The target was an ABM domain-containing protein from Actinomycetes, and the sequence used may represent just one domain of it. The site addressed by the binder, a 78-residue miniprotein, combined a helical surface with neighboring strands and a loop.

Target sequence: MILIVLKAQIRPEKRTEWLAGIDRYTQQVRSEPGNISFDYYQNAGDENEFVLVEVFADSAAGDAHVATQHAQEFFPFMATVVAEKPRINYQNLDGDAWSEMAEVTPVD

Starting binder: NLPPEVDVEAVKALNVSEEELRELERMLERFRGDVFRFMAEADFSSPEDAQTFREMANMLPAFHRTVDILAEKRRQQQ

Co-folded model of the target and the binder:
């Protein structure tokens, strides 16, 4: 299983363009057979910081992902909207990305 | 700039040793590392770097598919 966490600082004047671009990219990545999930999040304390959390089934799925036309178009697009070089954490893990948090159960 | 297609029948006609297969697997892992390292270091506002990444990234699925076919062939012959 491939886990990717990406952190990006978006130029404030480009945030609307970024949101349109990442929404489109999200749908494109989610259509890949090997994508398990793709989600992006805005930092509550910094409206221009975004985090992407991506999960792919295996290294073959990850290799196919970077070879897609939409990924190869997205990276140059990111360069036009980021305030600095994004940070990425790429991990190839055994098992599932998520498990239930035993410490917390919602109250009725 | 489409990803190269693998000629499955041509690959299946190859006979590789177990040692040769392991070397191909190491080469694939090394090449994947090179693609991700290039992605992390590249200037994607540069048309040259974007094209270089596209060429490298397009080779990954073909290389991976080739190795998978050869590995499966050896398992079926054992």
């Amino acid at each position: 299983m491939i886990l990717i966490v990406l952190k990006a600082q978006i130029r404030p004047e480009k945030r609307t363009e970024w949101l349109a671009g990442i929404d489109r990219y999200t749908q494109q990545v989610r259509s890949e057979p090997g994508n398990i999930s793709f989600d992006y999040y805005q930092n509550a304390g910094d409206e221009n910081e975004f985090v992407l959390v991506e999960v792919f089934a295996d290294s073959a799925a990850g290799d196919a992902h970077v070879a897609t036309q939409h990924a190869q178009e997205f990276f140059p697009f990111m360069a036009t909207v980021v305030a600095e070089k994004p940070r990425i954490n790429y991990q190839n893990l055994d098992g599932d990305a998520w498990s239930e948090m035993a410490e917390v159960t919602p109250v009725d | 700039n489409l990803p190269p297609e693998v000629d499955v029948e041509a690959v299946k006609a190859l006979n590789v040793s177990e040692e040769e297969l392991r070397e191909l697997e190491r080469m694939l892992e090394r090449f994947r590392g090179d693609v991700f390292r290039f992605m992390a270091e590249a200037d994607f506002s540069s048309p040259e770097d974007a094209q270089t990444f596209r060429e490298m990234a397009n080779m990954l699925p073909a290389f991976h598919r080739t190795v998978d076919i050869l590995a499966e062939k050896r398992r079926q012959q054992q």

Every structure and every verdict on binding here came from computation, not from experiment.

In the starting model, the binder's second helix placed R32 in a salt bridge with target D63, F36 against target V66 and Y90, and M39 against target F75. Binder A40 and A42 made backbone hydrogen bonds to target K85, while loop residue F44 lay on target F75 and P76. The binder's third helix, from F53 to H64, ran along the target's helical surface. Each candidate was built on the best design so far, the incumbent, and compared with it.

The first candidate combined P4A and F36L, and ranked about level with the start. Binder position 4, in a loop, had no lasting target contact as either residue. On the second helix, leucine kept the contact with target Y90 but lost V66, at no evident cost to the pair. Neither mutation was kept.

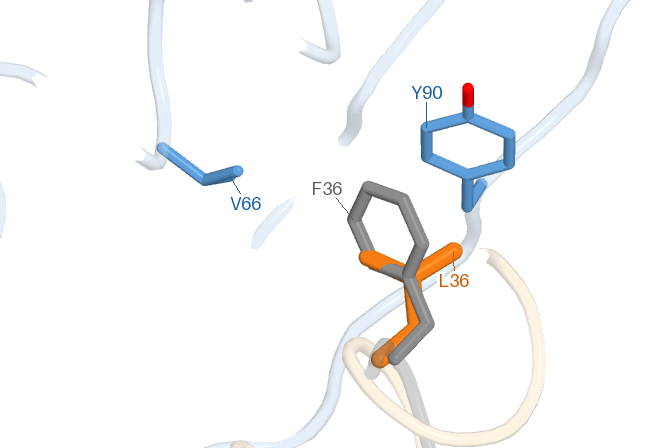
F36L beside target V66 and Y90, with the old side chain in gray, the new one in orange and target residues in blue. Dashes in these pictures mark polar contacts in a single prediction; some don't hold up in repeat predictions, and the text doesn't count them.

A50V with R54N, both on the third helix, was predicted to bind more tightly. Alanine had made no consistent contact, whereas valine reached target P76, and asparagine stayed against target Q72 as arginine had. The added nonpolar contact with the proline ring is a plausible reason, though the mutations were not tested separately. This became the incumbent.

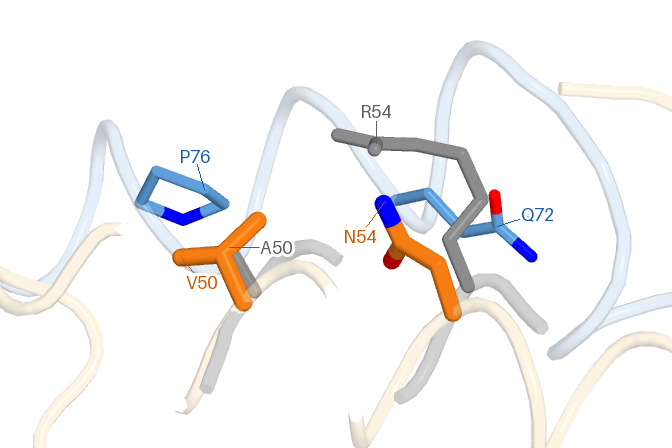
R54N and A50V with target Q72 and P76.

S45G left predicted binding essentially unchanged. This binder loop position only grazed target A79 before and after, suggesting that the serine hydroxyl contributed little. Serine stayed.

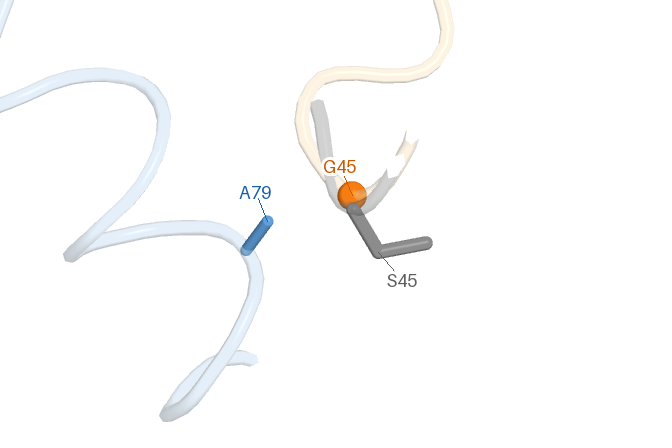
S45G near target A79.

R32I paired with S45F ranked far worse, and the binder could no longer be placed reliably on the target. Isoleucine could not replace arginine's salt bridge to target D63, and phenylalanine added bulk to the loop near target A79. Either could have been responsible, and both were dropped.

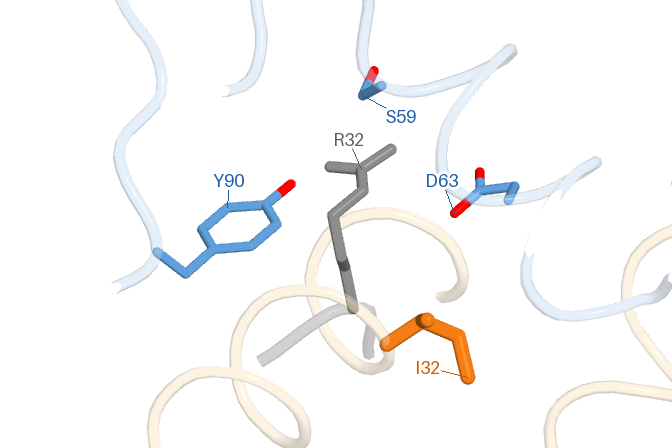
R32I with target S59, D63 and Y90.

The combination of A42D and L60K was computed to be strongly unfavorable. In the incumbent, loop residue A42 hydrogen-bonded through the backbone to target K85, and L60 on the third helix rested against target D63. Each new charge might seem to complement its target neighbor, yet no dependable complex emerged. Putting opposite charges near each other was apparently not enough.

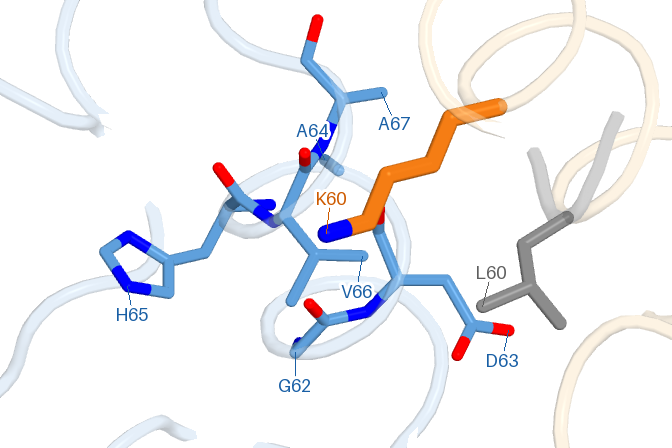
L60K, overlaid on the earlier design's pose, with target residues G62 through A67.

Next came E41K with F53I, which was predicted to bind much more weakly and had no well-defined docked position. Binder E41, on the second helix, had only brushed target K85, but a lysine there could repel it. Binder F53 had lain against target F75, an aromatic pairing that isoleucine cannot reproduce. The two possible costs could not be separated.

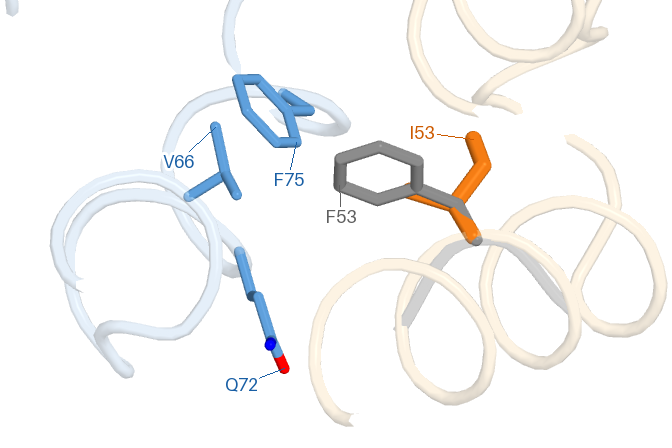
F53I among target V66, Q72 and F75.

A candidate carrying R32Y and N54Q ranked far below the incumbent. Tyrosine removed the positive charge that had paired with target D63, while glutamine lengthened the side chain beside target Q72. The model was too uncertain to show new contacts. Both candidates that replaced R32 had now fared badly, hinting that its salt bridge mattered, although each carried a second mutation.

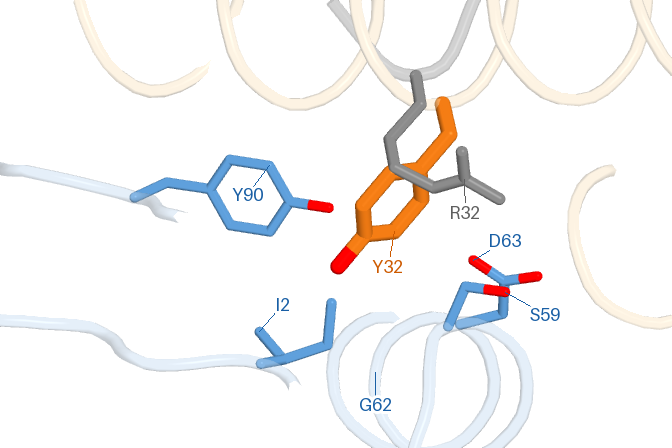
R32Y with nearby target residues, including S59, D63 and Y90.

On its own, E41P was computed to be unfavorable, leaving the binder's placement in doubt. Glutamate's contact with target K85 had been marginal, so the backbone is the likelier explanation. Proline lacks an amide hydrogen and could have distorted the end of the helix between binder A40 and A42, both bonded to that lysine.

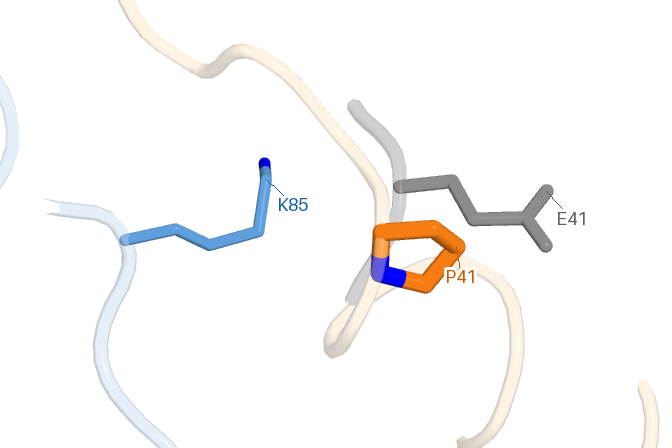
E41P next to target K85.

F36W was predicted to tighten binding. Tryptophan preserved phenylalanine's contacts with target V66 and Y90 and also reached I4 on a target strand. Its larger ring system probably covered this hydrophobic patch more fully. W36 joined V50 and N54 in the incumbent.

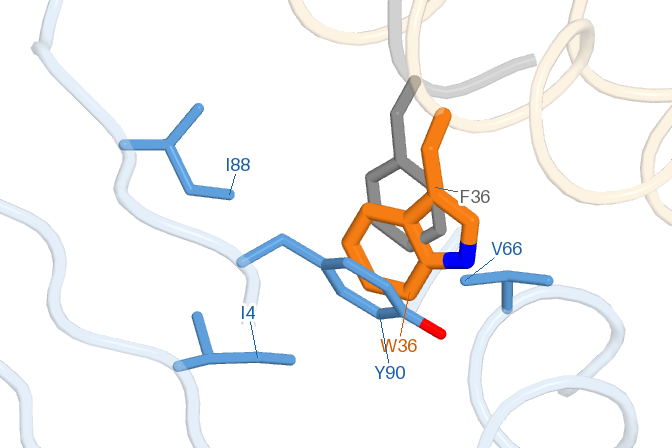
F36W with target I4, V66, I88 and Y90.

With N54Y and L60F together, the design ranked far worse. Binder N54 had sat against target Q72 and L60 against target D63. Aromatic rings may have been too bulky for these polar spots along the third helix, but without a trustworthy complex, neither mutation could be singled out.

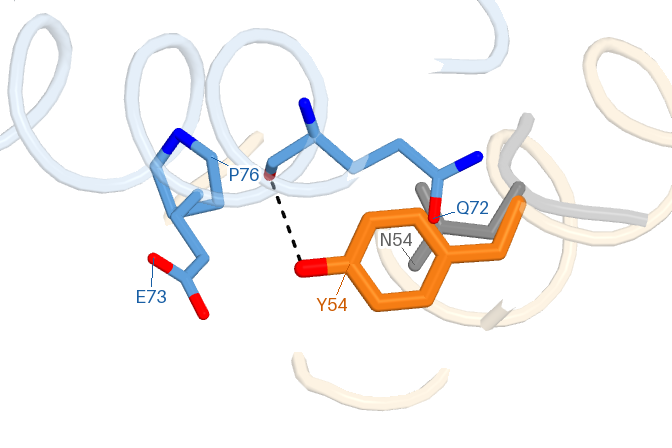
N54Y with target Q72, E73 and P76.

W36F plus P61V was computed to be highly unfavorable. Returning to phenylalanine gave up target I4 while retaining V66 and Y90. On the third helix, valine kept proline's contact with target A67 and added one with D63. Undoing the tryptophan probably explained part of the drop, and a branched nonpolar group beside the aspartate may have added to it.

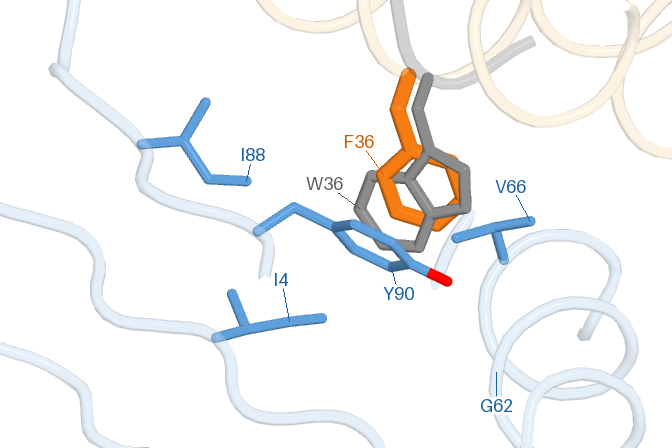
W36F with surrounding target residues, including I4, V66 and Y90.

Weaker binding was predicted for F44L with P61L. In the binder's loop, leucine held on to target F75 but lost P76. At position 61, leucine touched target A64 as well as A67. The loss in the loop may have outweighed the added contact, though the pair did not isolate either effect.

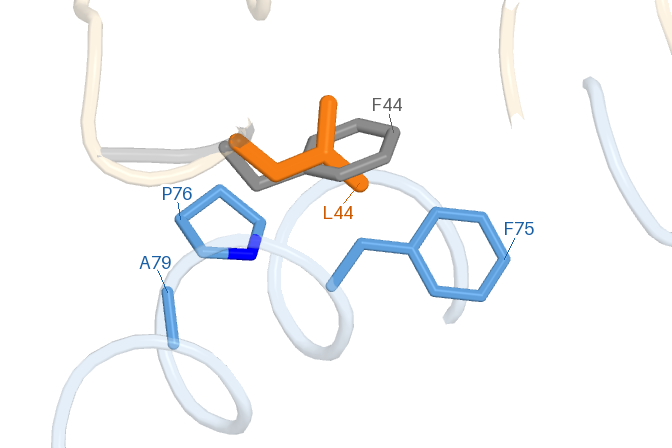
F44L with target F75, P76 and A79.

The single mutation A42E ranked much worse. Its own backbone hydrogen bond to target K85 survived, but elsewhere binder A40 lost its bond to that lysine, F44 lost target P76, and H64 lost target S59. The long acidic side chain seems to have shifted how the binder sat, with effects well beyond the loop. Alanine was retained.

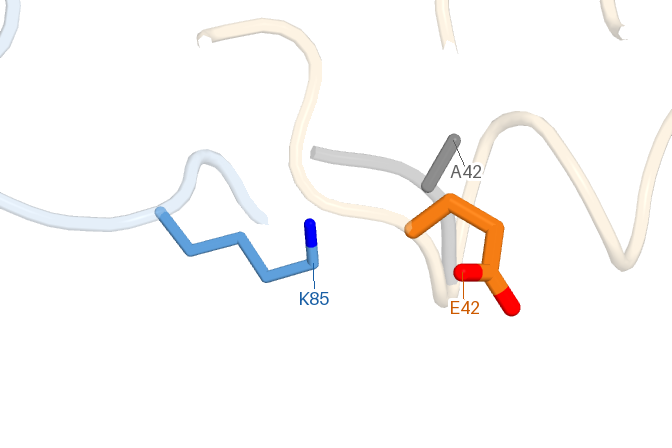
A42E beside target K85.

H64W was predicted to bind more weakly. On the third helix, histidine had touched target S59 and A60 and hydrogen-bonded to D63, whereas tryptophan kept only A60. The larger ring probably could not sit in a way that preserved the polar contact.

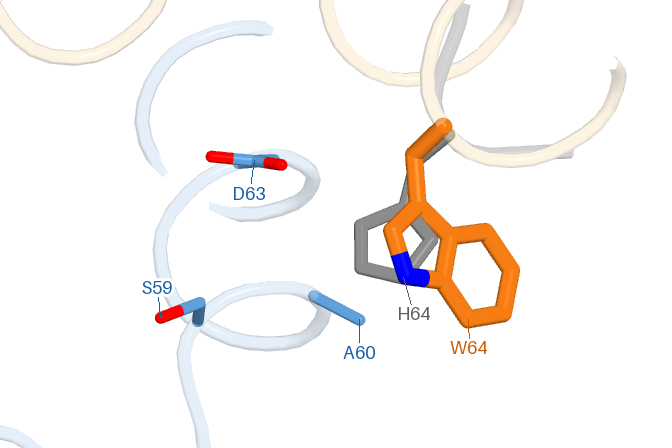
H64W with target S59, A60 and D63.

P61H together with H64S ranked far better. Histidine at binder position 61 contacted target A64 in addition to the A67 that proline had reached. Serine gave up target S59 and A60, but kept the hydrogen bond to D63 and nestled against it. A compact polar group may have fitted the aspartate more comfortably, and removing a proline may have relaxed the helix. Neither mutation was tested alone, and both entered the incumbent.

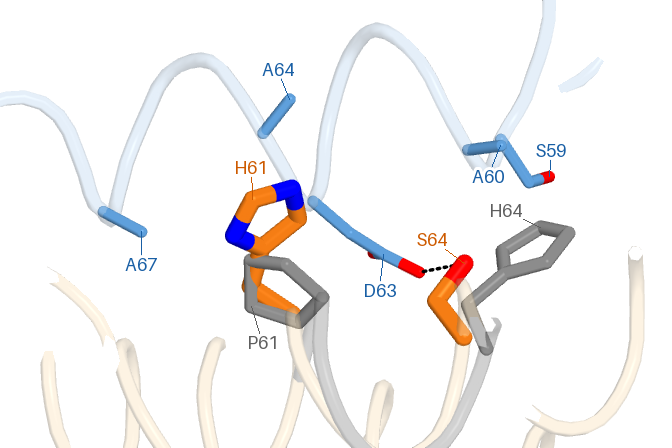
H64S and P61H with target S59, A60, D63, A64 and A67.

A40Q was computed to be neutral and was not adopted. The hydrogen bond from this second-helix position to target K85 persisted, as might be expected of a bond made by the backbone.

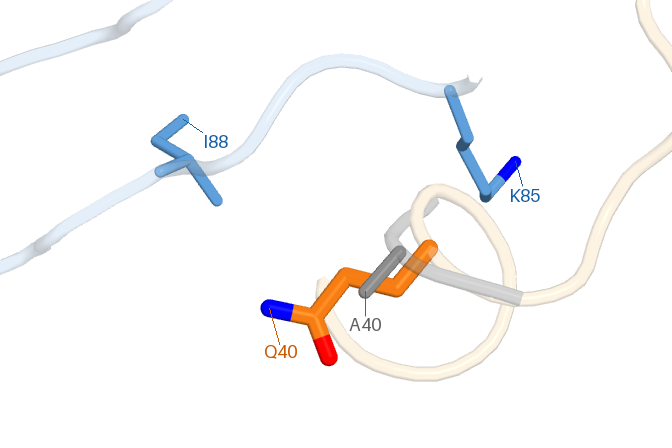
A40Q near target K85 and I88.

Combining L2G and S45G made no appreciable difference to the ranking. Binder position 2, in a loop, had no regular target contact either way, and position 45 still just skimmed target A79. The incumbent stood.

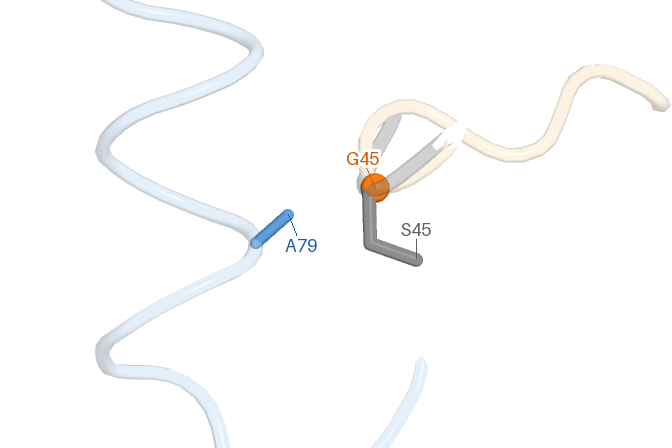
S45G alongside target A79.

D68G was predicted to weaken binding sharply, with no convincing docked arrangement. Binder D68 had made only glancing contact with target A60, so its contacts did not explain the result. Glycine's flexibility may have destabilized the third helix.

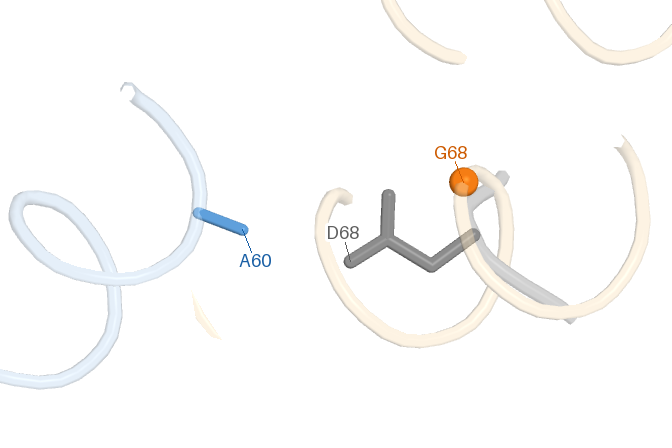
D68G, superimposed on the earlier design's pose, near target A60.

The best design overall carried F36W, A50V, R54N, P61H and H64S. It ranked far better than the start, and its interface was predicted with confidence.

Final binder: NLPPEVDVEAVKALNVSEEELRELERMLERFRGDVWRFMAEADFSSPEDVQTFNEMANMLHAFSRTVDILAEKRRQQQ

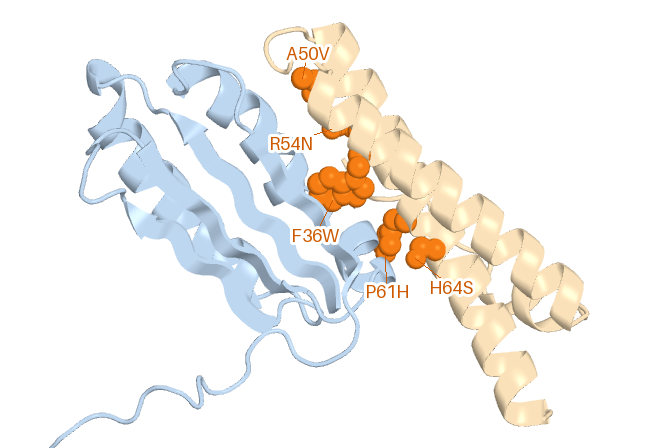
The whole final complex, with the target in pale blue, the binder in pale orange and side chains that differ from the start as orange spheres.

Against this target, the predictions favored a large aromatic at binder position 36, where tryptophan covered target I4, V66, I88 and Y90 in the final model. They also favored nonpolar side chains around target F75 and P76, supplied by binder M39, F44, V50 and F53. Target D63 was best served by a salt bridge from R32, packing from L60 and a small hydrogen-bonding serine at 64, paired with H61 over target A64 and A67. Binder N54 and N58 offered polar amides to target Q72, A57 sat against target V66, and the backbone at 40 and 42 held target K85.

The predictions argued against an acidic residue at binder position 42, proline at 41, tryptophan at 64 and glycine at 68. Less certainly, because those mutations came in pairs, they also disfavored replacing R32 or L60, swapping N54 for glutamine or tyrosine, and trading the aromatic rings at 44 and 53 for aliphatic side chains.